# Fitting a minibinder to a DUF4240 domain-containing protein

This site on a DUF4240 domain-containing protein from Bacteroidota posed a problem of mixed chemistry. Leucines and other nonpolar side chains lay among acidic and basic ones, so a binder had to cover greasy patches without burying charges that lacked a partner.

Target sequence: MKWYAVRRLVRDRFGKRPDLNAILYLIGINELGMIKDSFEKEEKEDLMHIAICRLFSQDGYFEYQGRDDEGWPHYTTIKPFPKSNLKEQEELIKKRVVQYFEDERLIGE

Starting minibinder, 86 residues: MTLEEKKKLLDENVNAFAEEVAAADLSFEEFDKKRKAFVEENRDLIEALRADSDSDMYSEEFFLFLLYLHYIDANMGETYRPYRRR

The binder's third helix ran across target L20, H49, I52 and F81, and joined its first helix in contacting target L86. The loop before the third helix reached target E90, while the C-terminal tail extended toward the target's acidic D46, D68 and E70.

Every structure and effect on binding described here came from computation, not experiment. Each candidate carried a single change to the parent, meaning the best design up to that point.

## Candidate 1: F62D

With F62D, predicted binding to the target was severely compromised. In the parent, F62 of the third helix rested against target L20 and N21. With aspartate there, the complex could not be modelled reliably, leaving no new contacts to inspect. A likely cause was the cost of pulling a carboxylate out of water to face a leucine. The parent kept F62.

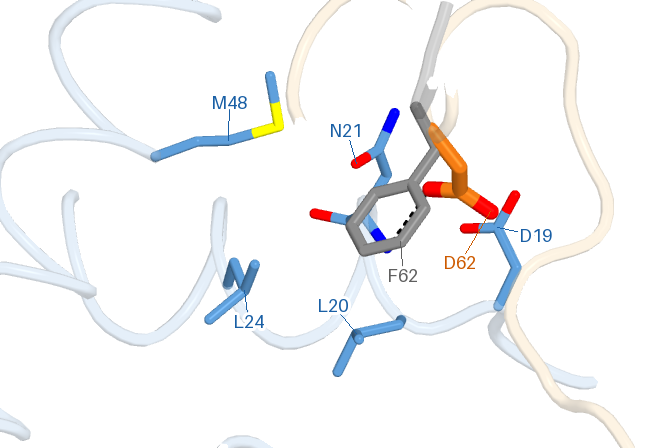
F62D beside target L20, N21, L24 and M48, with the old side chain in gray, the new one in orange and target residues in blue. The close-ups each come from a single predicted structure, whose polar contacts are dashed; only those that persist from model to model count as bonds in the text.

## Candidate 2: D56F

Applied to the parent, D56F was predicted to be detrimental to binding. Binder D56, in the loop before the third helix, formed a salt bridge with target R7 and used its backbone to hydrogen-bond to target E90. Phenylalanine preserved the backbone bond but could not pair with the arginine. That loss probably outweighed gains elsewhere, including a hydrogen bond from binder T79 to target T76. The change was dropped.

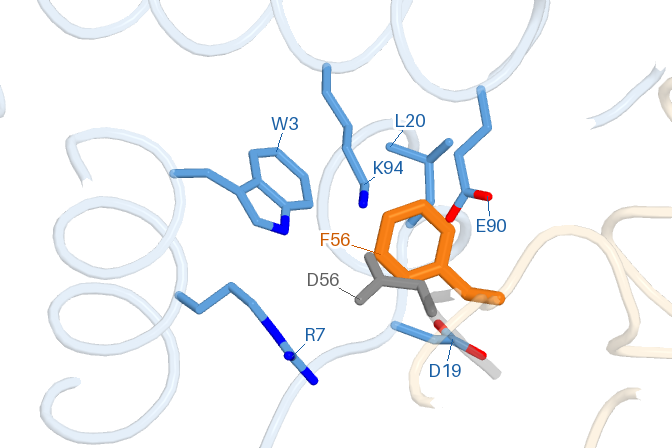
D56F with target W3, R7, L20 and E90.

## Candidate 3: L10Q

In the calculations, L10Q appeared to compromise binding. Both the old leucine and the new glutamine lay against target L86 from the first helix, but a polar amide was presumably a poorer partner for that hydrocarbon. Elsewhere, like charges drew together: binder K36 approached target K41, and binder E61 approached target D19. L10 stayed.

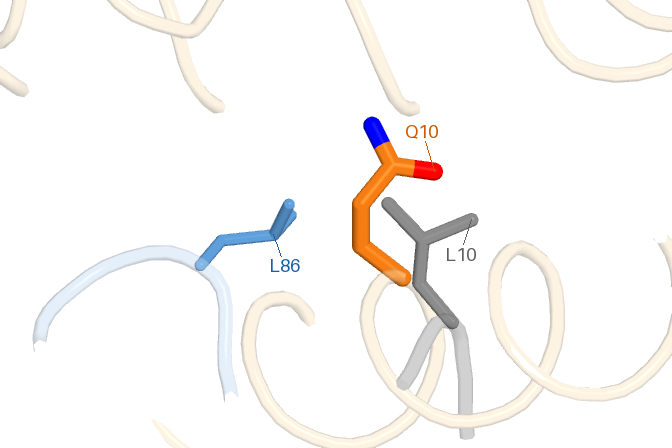
L10Q next to target L86.

## Candidate 4: D11L

In the D11L variant, predicted recognition of the target was far poorer than in the parent. D11, also on the first helix, had touched target N85 and hydrogen-bonded to the backbone of target L86. The variant yielded no trustworthy arrangement of the two proteins. A leucine side chain cannot make that bond, which suggested that the position needed a polar group despite its nonpolar neighbor. D11 was retained.

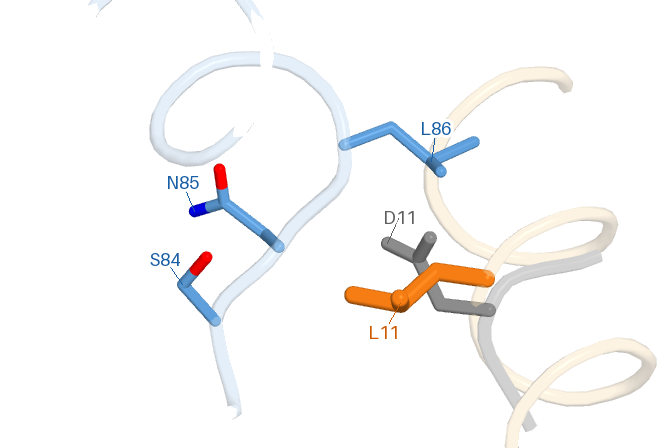
D11L with target S84, N85 and L86.

## Candidate 5: G77I

With G77I, binding was expected to remain essentially untouched. The glycine, in the binder's tail, only grazed target T76 and T77, and isoleucine likewise only grazed target H49 and T77. Binder E78 gained contact with target T76, while binder M76 withdrew from target K79 and P80. The extra bulk apparently found no pocket to fill, and it was not adopted.

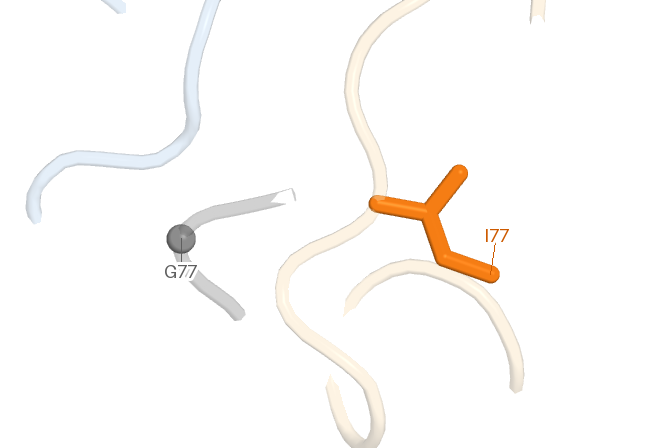
G77I, with the old binder superimposed on the new pose.

## Candidate 6: F62M

F62M was predicted to be beneficial for binding the target. Methionine maintained the ring's contacts with target L20 and N21 and also reached target L24. Binder D56 gained contact with target L20, although binder Y83 lost its hydrogen bond to target E45. Unlike aspartate, methionine kept the position nonpolar, and its flexible chain may have followed the surface better than a rigid ring. This candidate became the parent.

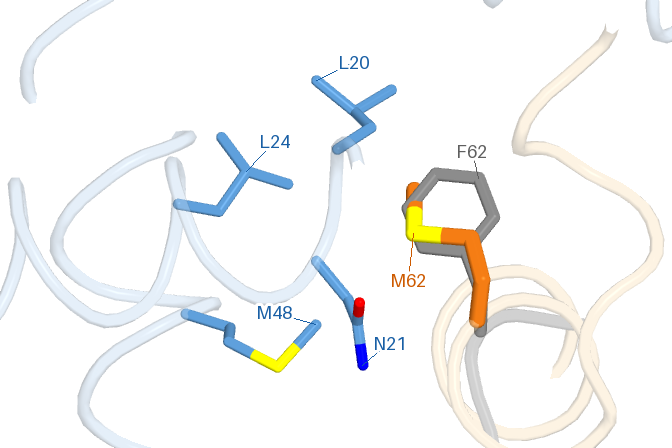
F62M among target L20, N21, L24 and M48.

## Candidate 7: M76L

As modelled, M76L appeared to be neutral. Just past the third helix, the parent's M76 lay along target T77, K79 and P80, whereas the shorter, branched leucine held on to T77 alone. The lost contacts seemed to contribute little. The parent, carrying F62M, was unchanged.

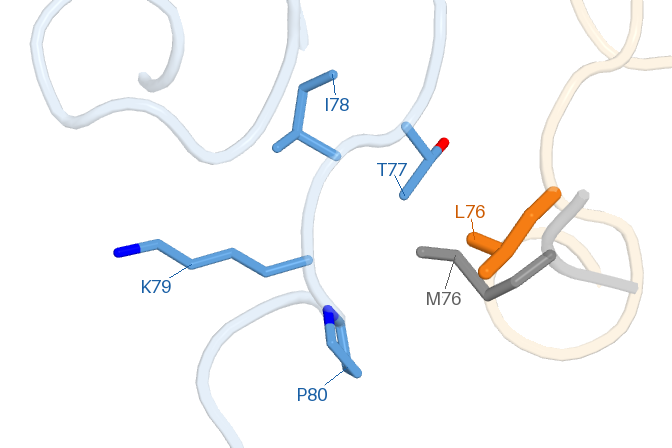
M76L alongside target T77, I78, K79 and P80.

## Candidate 8: I72R

In the I72R variant, computed recognition of the target roughly equalled the parent's. Isoleucine on the third helix leaned on target H49, and arginine did the same while adding a hydrogen bond to it. Binder F65, however, lost contact with target E45. A new hydrogen bond replaces bonds to water, which may explain the lack of net gain. I72 remained.

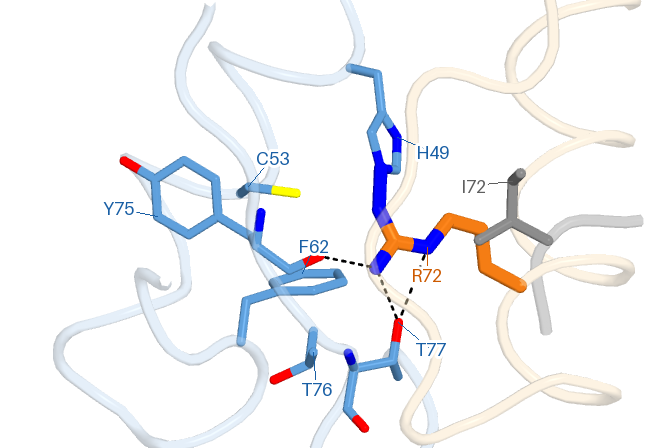
I72R with target H49, C53, Y75 and T77.

## Candidate 9: F63K

With F63K, modelled binding was badly compromised. F63 on the third helix had sat against target L86, and the lysine variant could not be placed on the target with any certainty. As with aspartate at binder position 62, putting a charge against a leucine was the probable trouble. Lysine was rejected.

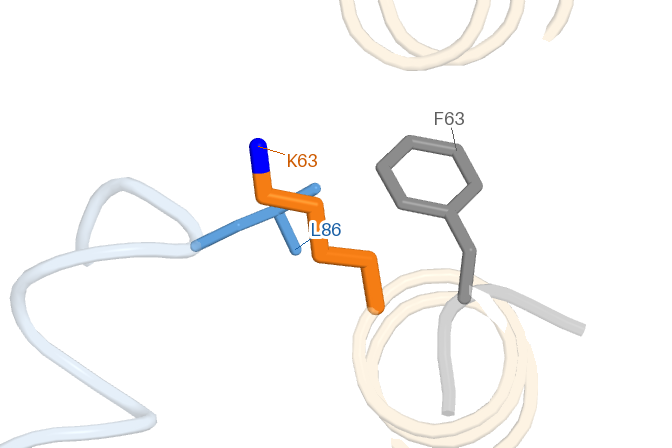
F63K near target L86.

## Candidate 10: F63M

Applied to the same parent, F63M was predicted to benefit binding. Methionine merely brushed target L86, where the ring had made firmer contact, so local packing did not explain the gain. Farther away, binder R81 gained a salt bridge with target D68, and binder Y83 and R84 met target E42 and W72, respectively, while binder M62 lost target L24. A smaller but still nonpolar side chain may have let the binder settle differently. The new parent carried both F62M and F63M.

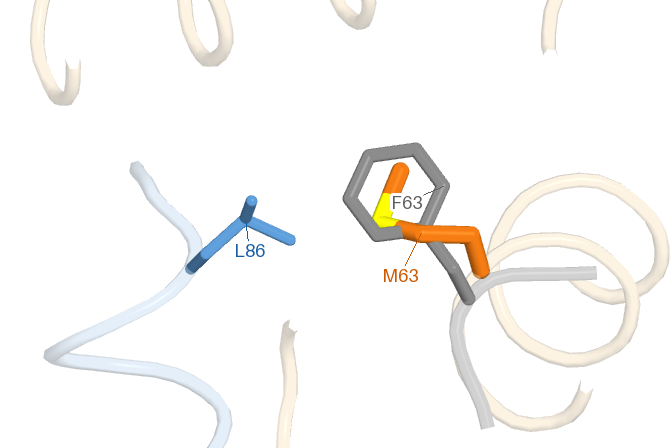
F63M near target L86.

## Candidate 11: R81Q

By computation, R81Q appeared to leave binding about the same. In the tail, R81 had lain against target D46, W72 and H74 and formed salt bridges with target D46 and D68. Glutamine scarcely reached H74, and binder R84 also lost its bridge to target E43. Such charge pairs may have been worth little on a loop where water could compete for them. The parent kept R81.

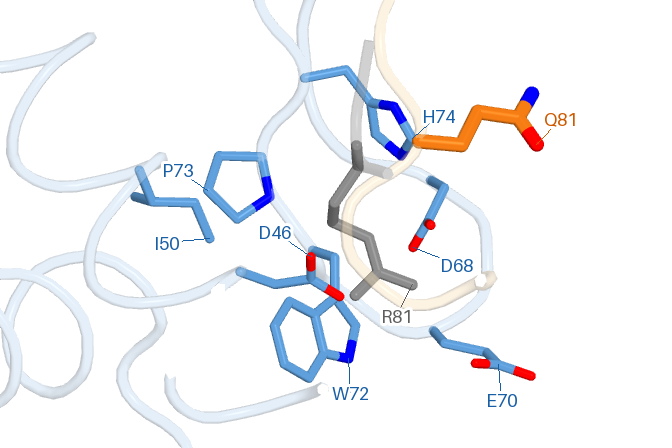
R81Q with target D46, D68, W72 and H74.

## Candidate 12: P82L

In the P82L variant, predicted recognition was on a par with the parent's. The tail proline made only glancing contact with target D46, and leucine found no lasting partner. Binder G77 lost its backbone hydrogen bond with target T77, at no evident cost. Position 82 seemed peripheral, and the change was not carried forward.

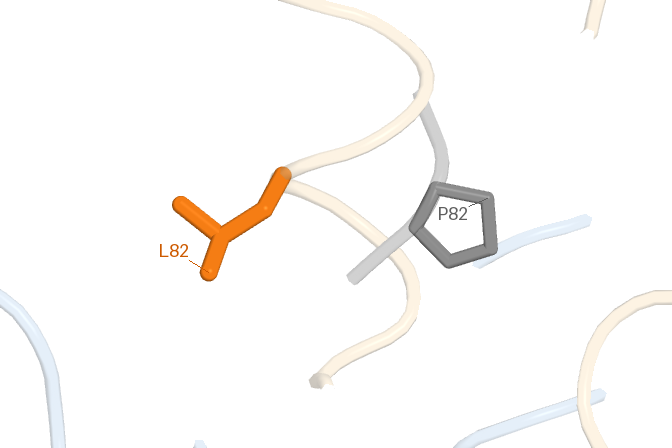
P82L, with the old binder overlaid on the new pose.

## Candidate 13: M62I

With M62I, binding was expected to suffer. Isoleucine contacted target L20 and N21 just as methionine had, so the local partners did not account for the decline. The losses lay in the tail, where binder M76 left target I78, binder Y83 left target E42, and binder G77 lost its backbone bond to target T77. Branching close to the backbone may have seated the third helix less comfortably. M62 stayed.

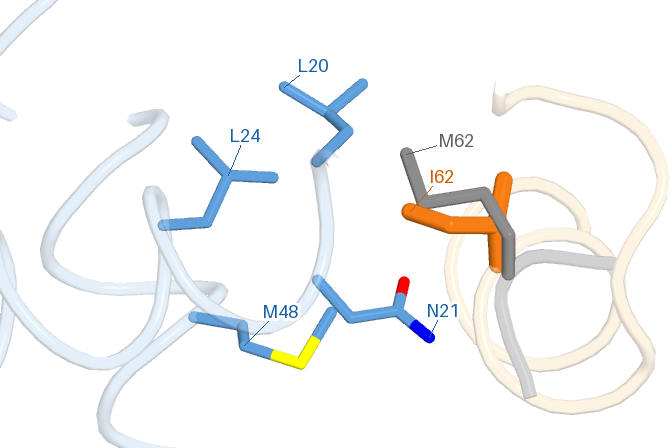
M62I among target L20, N21, L24 and M48.

## Candidate 14: R84G

R84G was predicted to be neutral for binding the target. Near the tail's end, arginine had paired with target E43 and E70 and rested on target W72. Glycine made no persistent contact, and binder R81 lost its bridge to target D46. As with R81Q, these charge pairs apparently mattered less than their appearance suggested. The parent was retained.

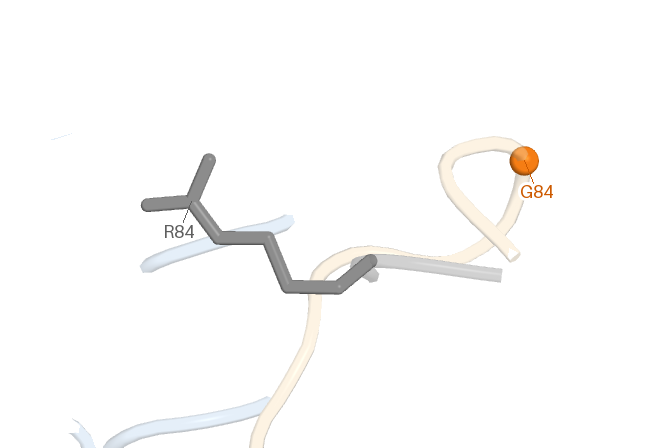
R84G, with the old binder laid over the new pose.

## Candidate 15: E78D

In the model, E78D appeared to be neutral. The tail glutamate skimmed target Y75, T76 and T77, while the shorter aspartate had no stable contact. Binder Y68 traded contact with target H49 for a hydrogen bond to target D46. Shortening a marginal side chain probably gave up little, and E78 was kept.

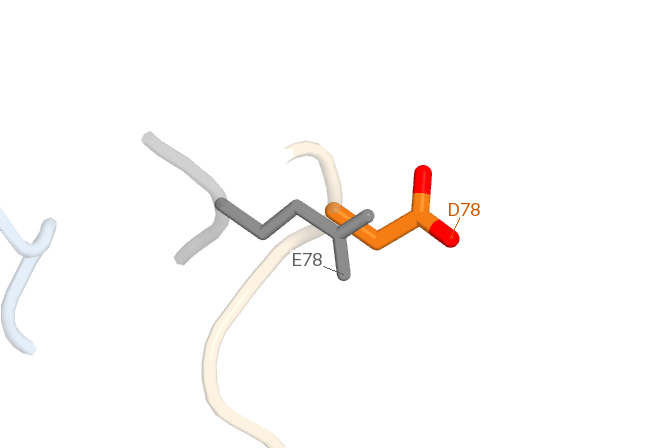
E78D in the binder.

## Candidate 16: M63I

In the M63I variant, computed recognition was about equal to the parent's. Both side chains touched target L86 only lightly. Losses elsewhere, including the contact of binder M62 with target L20, had no clear net effect. Position 63 thus seemed more tolerant of branching than position 62. The parent kept M63.

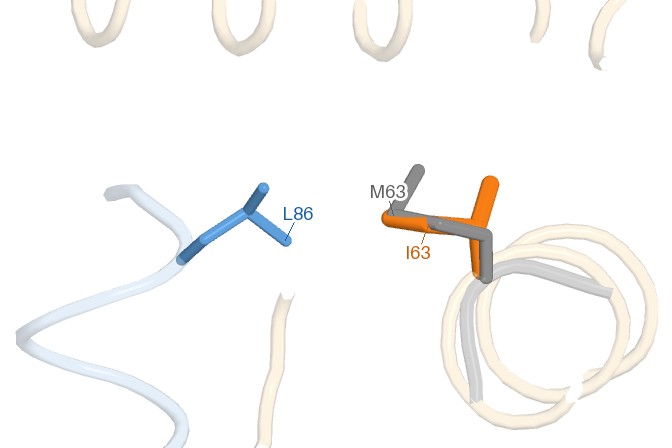
M63I near target L86.

## The resulting design

The best design combined F62M and F63M. It was predicted to bind far better than the starting minibinder, and its interface was modelled with confidence.

Final sequence: MTLEEKKKLLDENVNAFAEEVAAADLSFEEFDKKRKAFVEENRDLIEALRADSDSDMYSEEMMLFLLYLHYIDANMGETYRPYRRR

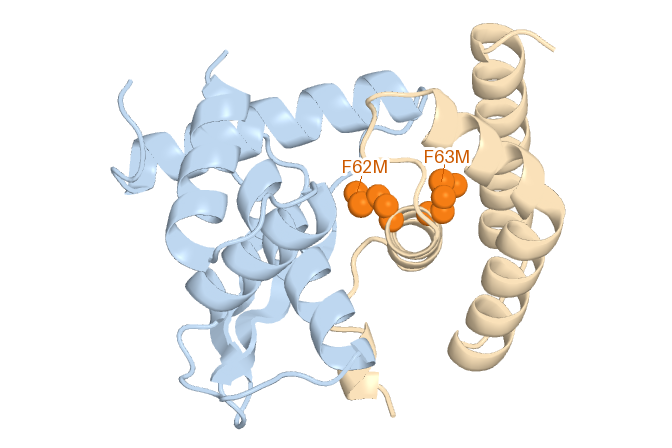
The whole final complex, with the target in pale blue, the binder in pale orange and the side chains changed by F62M and F63M as orange spheres.

## What this target wanted from a binder

The predictions favored nonpolar side chains against the target's leucines. At binder position 62, facing target L20 and N21, methionine outperformed both phenylalanine and isoleucine. Near target L86, they favored methionine or isoleucine over phenylalanine at binder position 63, and leucine over glutamine at position 10.

They also favored keeping binder D11, bonded to the backbone of target L86, and binder D56, which began paired with target R7. Binder F65, Y68, L69 and D73 formed much of the remaining helical interface, but their preferences went untested. Position 72 and the tail tolerated every change tried without improving.

The changes to avoid, by these predictions, were hydrophobic replacements for binder D11 or D56, a polar residue at position 10, branching near the backbone at 62, and charged residues such as aspartate at 62 or lysine at 63.